Designing a minibinder against dephospho-CoA kinase

The target is the GTP-dependent dephospho-CoA kinase of Sulfolobus acidocaldarius.

Target sequence: MPRSLRAELSKPYGVLFINENKLKQFLINKSNSRLITVGDVVTQTILKFHIKPFLAIVDGKTKRKLVKENFGQFEYIKVKNEPGLIRLSTIREIKDILVHNENDKILMVDGEEDLLVIPVVIYGNFGDIIIYGQPNAGVVVTLNNDFLKRRVLEIFKKFQVTSC

Starting binder sequence: MSLKEQLYALADKLLSESLNISEAAFDAFVAAFNRIIYGFKKSGEEIDEEERKVVDRMEDKLLEIQADGNFRRFFQ

The predicted pose of the binder on its target:
Amino acid sequence: MPRSLRAELSKPYGVLFINENKLKQFLINKSNSRLITVGDVVTQTILKFHIKPFLAIVDGKTKRKLVKENFGQFEYIKVKNEPGLIRLSTIREIKDILVHNENDKILMVDGEEDLLVIPVVIYGNFGDIIIYGQPNAGVVVTLNNDFLKRRVLEIFKKFQVTSC
Amino acid sequence: MSLKEQLYALADKLLSESLNISEAAFDAFVAAFNRIIYGFKKSGEEIDEEERKVVDRMEDKLLEIQADGNFRRFFQ
Repeated sequence: MPRSLRAELSKPYGVLFINENKLKQFLINKSNSRLITVGDVVTQTILKFHIKPFLAIVDGKTKRKLVKENFGQFEYIKVKNEPGLIRLSTIREIKDILVHNENDKILMVDGEEDLLVIPVVIYGNFGDIIIYGQPNAGVVVTLNNDFLKRRVLEIFKKFQVTSC
Repeated sequence: MSLKEQLYALADKLLSESLNISEAAFDAFVAAFNRIIYGFKKSGEEIDEEERKVVDRMEDKLLEIQADGNFRRFFQ
């Protein structure tokens, strides 16, 4: 988990859920919205609910289990994302999926996937449901909107400047 | 104040709010809510059934405010 996302736990990027049954009911009630999961644990949780995400982004450490348990349900796309970075080719892949509404994708990330929530917000649609895990806290649920996109763009700009 | 008292105090304020609050007010509610929930987790203090109902209502309210999109009208 990158430090910038961990430092933002107390910030208004999303509402912390600690009750799995409540999360399941919320998602069932929002079945008309695209669901994007970022992280292996939250993706496995959603799949256990028998809920099919529009896009799941995972680091591939659970690849064999995910493919075995969900054979034929998803297109698996392998990408690379070096730790602490956001790779431009991976941003383009995420953008293409979100902009062209290409459902039923699992993006298998060789590297770290958690920073990829940034392009998911930026290129996603108003009303997309984005779910990611917060270590030792629970699952964060947020609904994409113009406000969130501006906040994430500000973080992205600071991150790019720092890496130079 | 105890975490329980903080939770009920925040709930009183949040659950009485309309859906078209300011961006700053929404940010403050989410930050305070997440901090209280994290506080319960860190301390190991259990959330009882009544507190859980309050937490559920607050989560619903915060997501309804976010989904409503009224921020766009008050965003300046």

Every structure and every verdict on binding here comes from a prediction, not a measurement.

1. What happens when the binder's D68, a helix 3 residue with no lasting contact on the target, is changed from D to V? The change is predicted to be tolerated, ranking about level with the starting design, which remains the template, meaning the best design so far. The variant cannot be placed reliably on the target, so the valine's contacts are unknown.

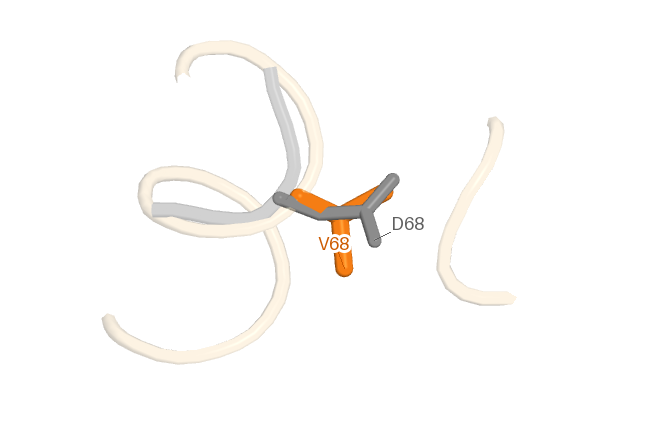
D to V at position 68, with the old side chain gray and the new one orange; target residues, blue in these close-ups, are too distant to appear here. Dashes in these pictures mark polar contacts in a single prediction; some don't hold up in repeat predictions, and the text doesn't count them.

2. The binder's L62, in helix 3, rests against the target's V15, so what does L to W at position 62 do? The variant ranks worse, and the template stands. No dependable model of the complex emerges, though one plausible reading is that the space beside V15 fits a leucine and cannot take a broad indole ring.

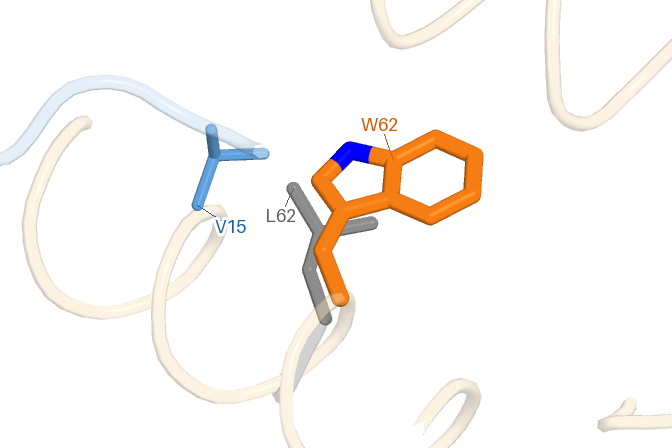
L to W at position 62, shown with the target's V15.

3. How does D to K at position 27 fare, given that this helix 2 aspartate forms a salt bridge with the target's R151? It scores about the same as the template and is not kept. The lysine gives up the bridge, lies against the target's P12, Y13 and F147, and hydrogen bonds to Y13. The binder's F26 and V30 also meet Y13, so new contacts may offset the lost charge pair.

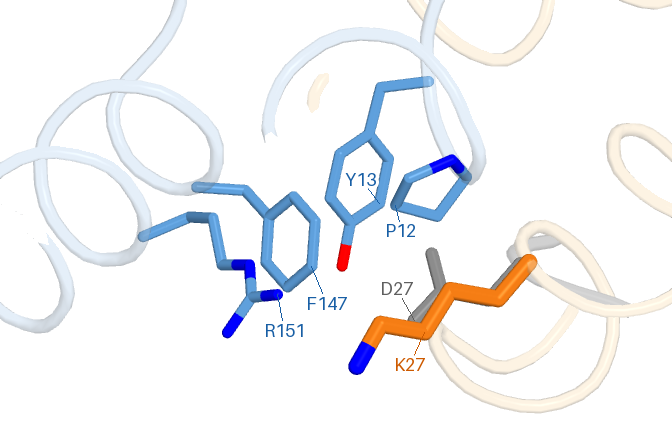
D to K at position 27, shown with the target's P12, Y13, F147 and R151.

4. Another salt bridge joins D60 in the binder's helix 3 to the target's K22, so what follows from D to N at position 60? Predicted affinity falls, and the change is dropped. The binder's placement becomes uncertain. Since asparagine has nearly the shape of aspartate without the charge, the likely loss is the attraction to K22.

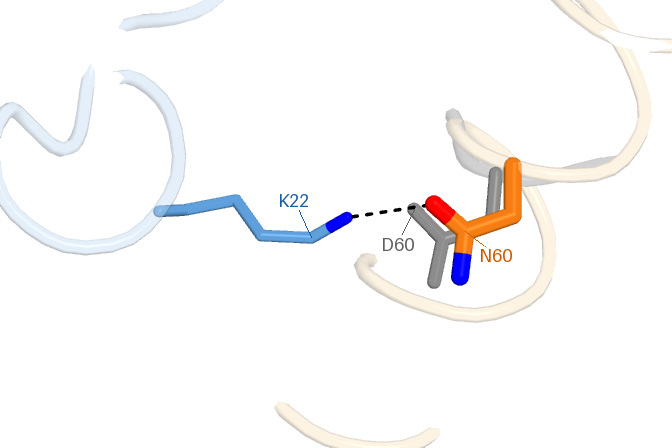
D to N at position 60, shown with the target's K22.

5. Does F to Q at position 75 matter, when this loop phenylalanine has no consistent partner on the target? The calculation is about neutral, and the template is unchanged. The glutamine finds no partner either. The binder shifts, bringing its N34, Y38 and N70 against the target's L16, N136 and N145 respectively, while its D56 loses a backbone hydrogen bond to the target's K22.

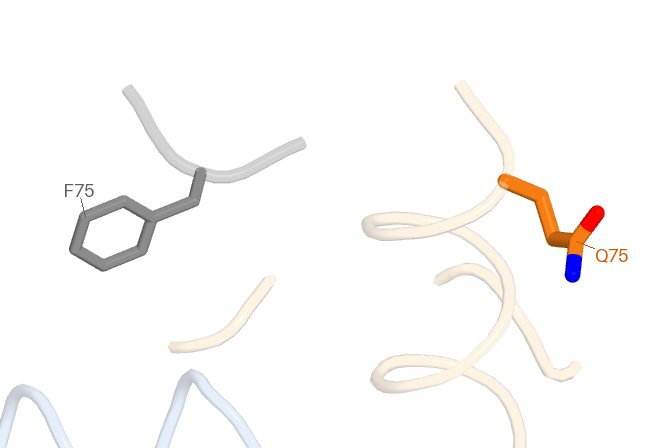
F to Q at position 75, with the old binder overlaid on the new pose and no target residue near enough to draw.

6. What about A to E at position 32, a helix 2 site that makes no regular contact with the target? This variant scores slightly above the template and takes its place. The glutamate also stays out of the interface, so contacts do not explain the small gain.

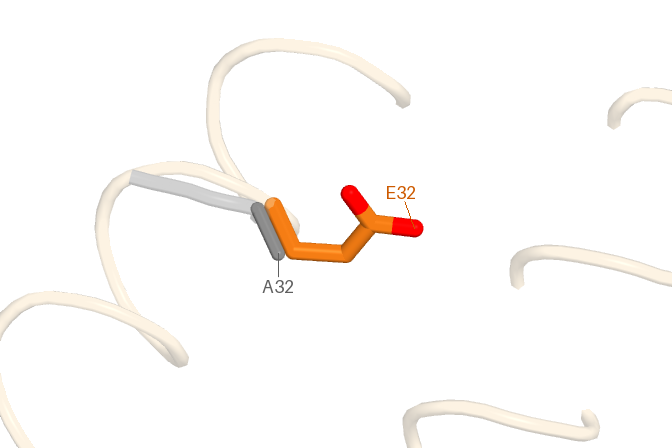
A to E at position 32, with no target residue within drawing range.

7. The binder's V55, in helix 3, also lacks a stable target contact, so what comes of V to I at position 55? The ranking hardly moves, and V55 stays. The isoleucine does not engage the target. Elsewhere, helix 2 gains packing on the target's G14, L16 and N136, while helix 3 loses contacts, including the salt bridge from its E59 to the target's K22. These may roughly cancel.

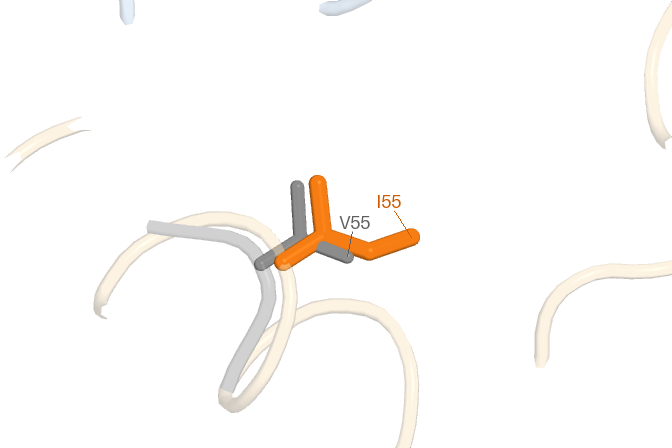
V to I at position 55, with no target residue close enough to show.

8. The binder's loop residue I47 only grazes the target's I18, so what is the effect of I to W at position 47? It is predicted to be tolerated, with no clear advantage, and is not carried forward. The tryptophan does settle against I18, and the binder's Y38 gains a hydrogen bond to the backbone of the target's N136, but the binder's F71 leaves the target's F147. Adding a contact need not improve the interface as a whole.

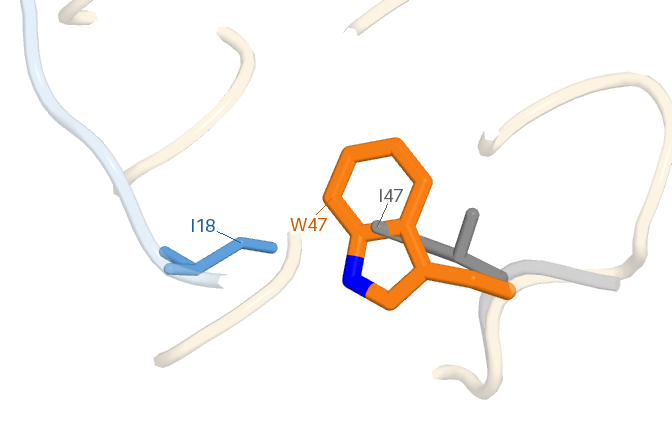
I to W at position 47, shown with the target's I18.

9. What does G to L at position 69 do, where a loop glycine just brushes the target's F126? It is strongly disfavored by the calculation, and the template keeps G69. There is no trustworthy pose to inspect. Glycine permits backbone angles and close approaches that leucine does not, and this loop may depend on either.

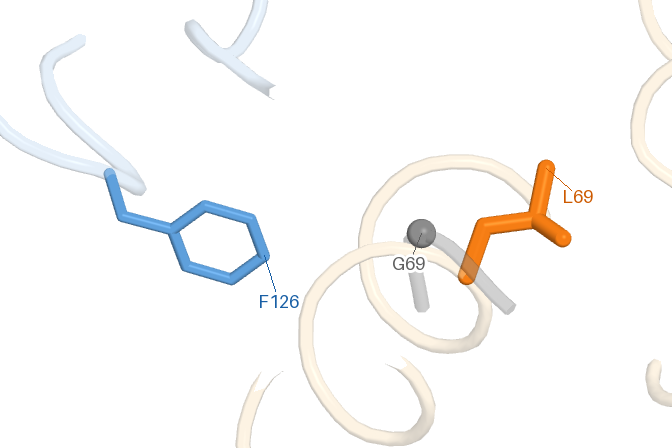
G to L at position 69, shown with the target's F126.

10. In helix 2, the binder's I37 lies against the target's L16 and I18, so how does I to M at position 37 compare? Predicted affinity rises sharply, and M37 joins E32 in the template. Methionine touches the same residues, while the binder's N34 gains packing on L16 and its D56 loses the backbone hydrogen bond to the target's K22. The contacts alone do not explain so large a gain, but a flexible, unbranched side chain may follow this hydrophobic surface more closely than isoleucine can.

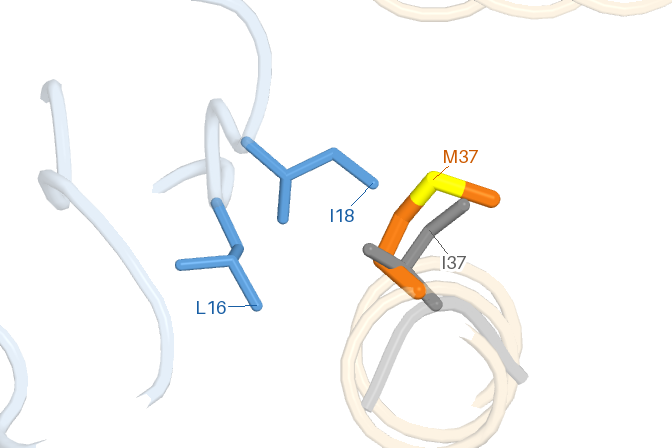
I to M at position 37, shown with the target's L16 and I18.

11. One helical turn away, the binder's F33 leans on the target's V15, so what results from F to H at position 33? The change is favored by the calculation and enters the template. Histidine trades the V15 contact for a hydrogen bond to the backbone of the target's L16. That residue lies in a strand, and its backbone probably offers a polar group that a histidine ring can satisfy and a phenyl ring cannot.

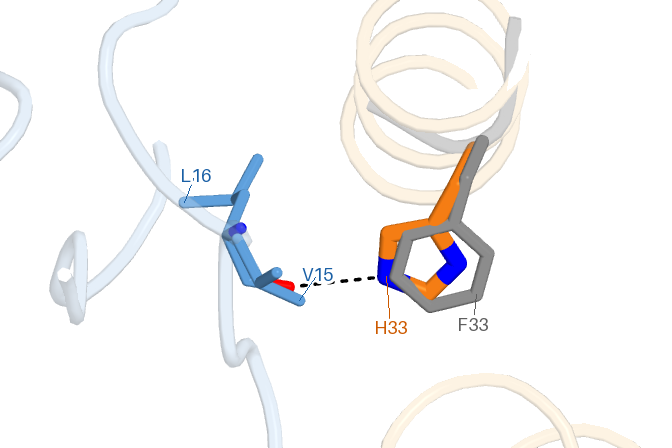
F to H at position 33, shown with the target's V15 and L16.

12. The binder's A67, in helix 3, makes only glancing contact with the target's F126 and L143, so what does A to W at position 67 bring? The variant ranks far worse and is set aside. The tryptophan reaches the target's F26, K30, G127, I129 and L143, but its neighbors lose contacts: the binder's E59 leaves the target's V15, its L63 leaves L143, and its Q66 no longer hydrogen bonds to the target's T142. The large ring seems to wedge helix 3 out of its seat.

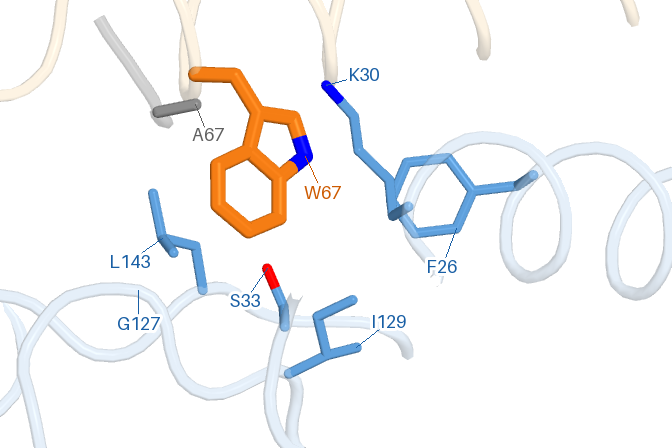
A to W at position 67, shown with the target's F26, K30, S33, G127, I129 and L143.

13. What happens with N to W at position 34, where the helix 2 asparagine hydrogen bonds to the backbone of the target's G14 and L16 and also rests on L16? The change is predicted to be severely damaging, so N34 stays. Tryptophan keeps a bond to G14 and covers the target's P12, L16, Q134 and V140. However, this position's bond to L16 disappears, as does the one between the binder's Q66 and the target's T142. The added packing apparently cannot replace that polar fit.

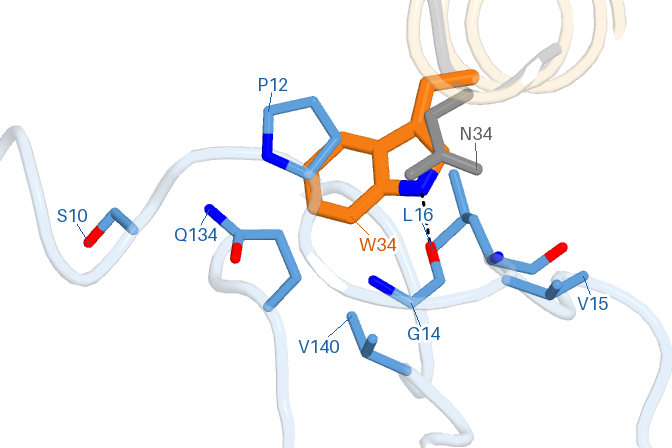
N to W at position 34, shown with target residues including P12, G14, L16, Q134 and V140.

14. And what of N to Y at position 34, starting from the same asparagine and its bonds to the target's G14 and L16? It scores below the template, though less drastically than tryptophan, and is not adopted. Tyrosine contacts the target's P12, L16 and Q134 and hydrogen bonds to Q134. Both backbone bonds are lost, and the binder's Q66 again lets go of the target's T142. Tryptophan retains a backbone bond yet does worse, so bulk probably matters alongside hydrogen bonding.

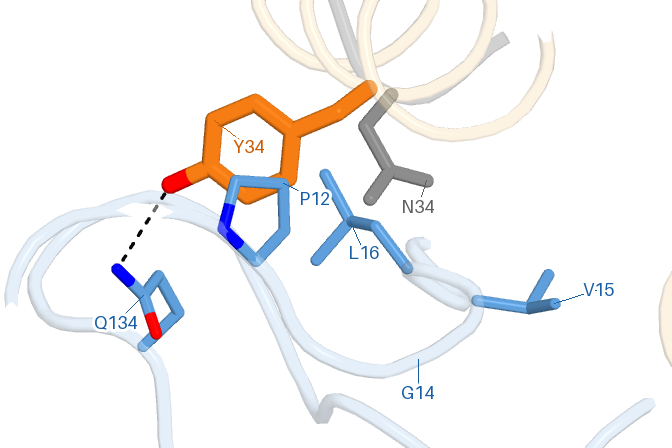
N to Y at position 34, shown with the target's P12, G14, V15, L16 and Q134.

15. The binder's E59, in helix 3, lies across the target's V15 and F17, so how is E to K at position 59 received? Predicted affinity falls steeply, and the template holds. The calculation cannot settle on a bound arrangement. Repulsion is a reasonable guess, because the target's K22 is near enough to pair with this glutamate in the starting design.

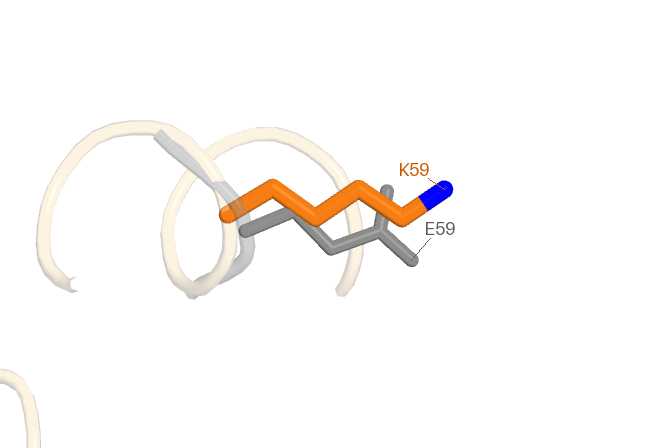
E to K at position 59, with the old binder superimposed on the new pose and no target residue near enough to draw.

16. What if the same glutamate, resting on the target's V15 and F17, undergoes E to V at position 59? This ranks worse, by a smaller margin than lysine, and E59 is retained. Valine preserves both contacts, and the binder's E23 and K41 gain packing on the target's R151 and I18 respectively, so lost packing is not an evident cause. The order of negative, then neutral, then positive suggests that charge matters here, even though E59 makes no salt bridge in the current template.

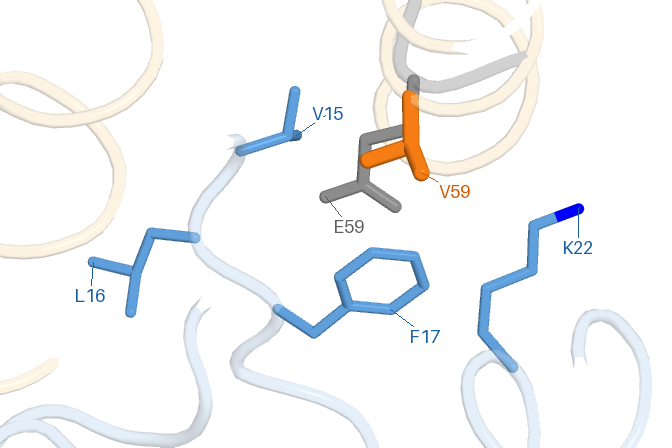
E to V at position 59, shown with the target's V15, L16, F17 and K22.

17. What does R to P at position 73 do to a binder loop whose arginine only skims the target's F147? It is predicted to be slightly advantageous and becomes part of the template. Proline has no persistent target contact itself. The binder's F26 and Q66 now press on F147, with Q66 giving up its packing on the target's L143, and the binder's D56 regains its backbone hydrogen bond to the target's K22. A stiffer loop may help indirectly by adjusting how the binder sits.

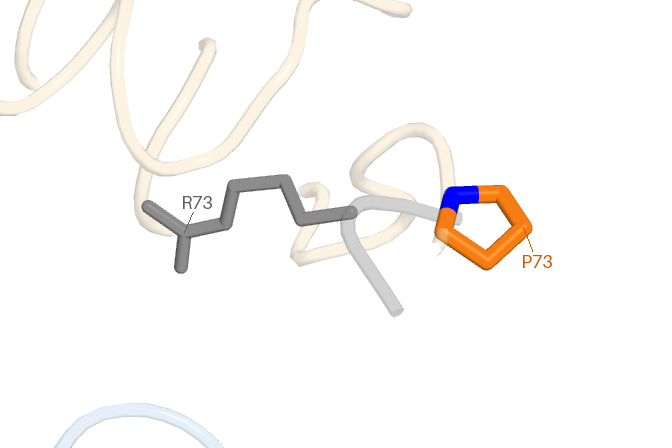
R to P at position 73, with the old binder overlaid on the new pose and no target residue close enough to show.

The best design combines A to E at position 32, F to H at position 33, I to M at position 37 and R to P at position 73. It ranks far better than the start, and its interface is predicted with confidence.

Final binder sequence: MSLKEQLYALADKLLSESLNISEAAFDAFVAEHNRIMYGFKKSGEEIDEEERKVVDRMEDKLLEIQADGNFRPFFQ

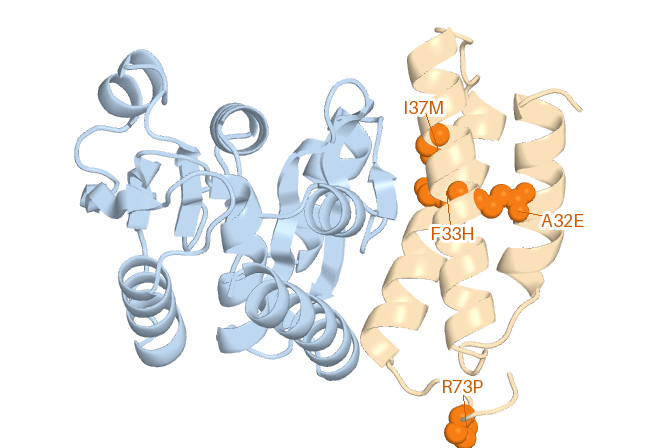
The whole final complex, with the target pale blue, the binder pale orange and the side chains that differ from the start as orange spheres.

What, then, does this target want from a binder? The predictions favor two helices holding the target's stretch from G14 to I18 by both its backbone and its side chains. On helix 2, they favor modestly sized polar residues at positions 33 and 34, with H33 bonding to the backbone of the target's L16 and N34 to that of G14 and L16. Beside them, a flexible hydrophobic residue, M37, covers the target's L16 and I18 and gives the largest predicted gain.

On helix 3, the modelled interface places the binder's L62 on the target's V15, and its L63 in the hydrophobic patch of the target's V15, F17, F26, V141 and L143. Acidic residues are favored at binder positions 59 and 60, near the target's K22, whereas the binder's D27 can give up its salt bridge at no clear predicted cost. The binder's Q66 hydrogen bonds to the target's T142, L143 and N145, although neither Q66 nor L63 is tested by a change of its own.

The predictions argue against large aromatic rings at binder positions 34, 62 and 67, leucine in place of G69, and the loss of negative charge at 59 or 60, above all its reversal at 59. They favor a closer fit at existing contacts over added bulk, which can touch more of the target and still rank far worse.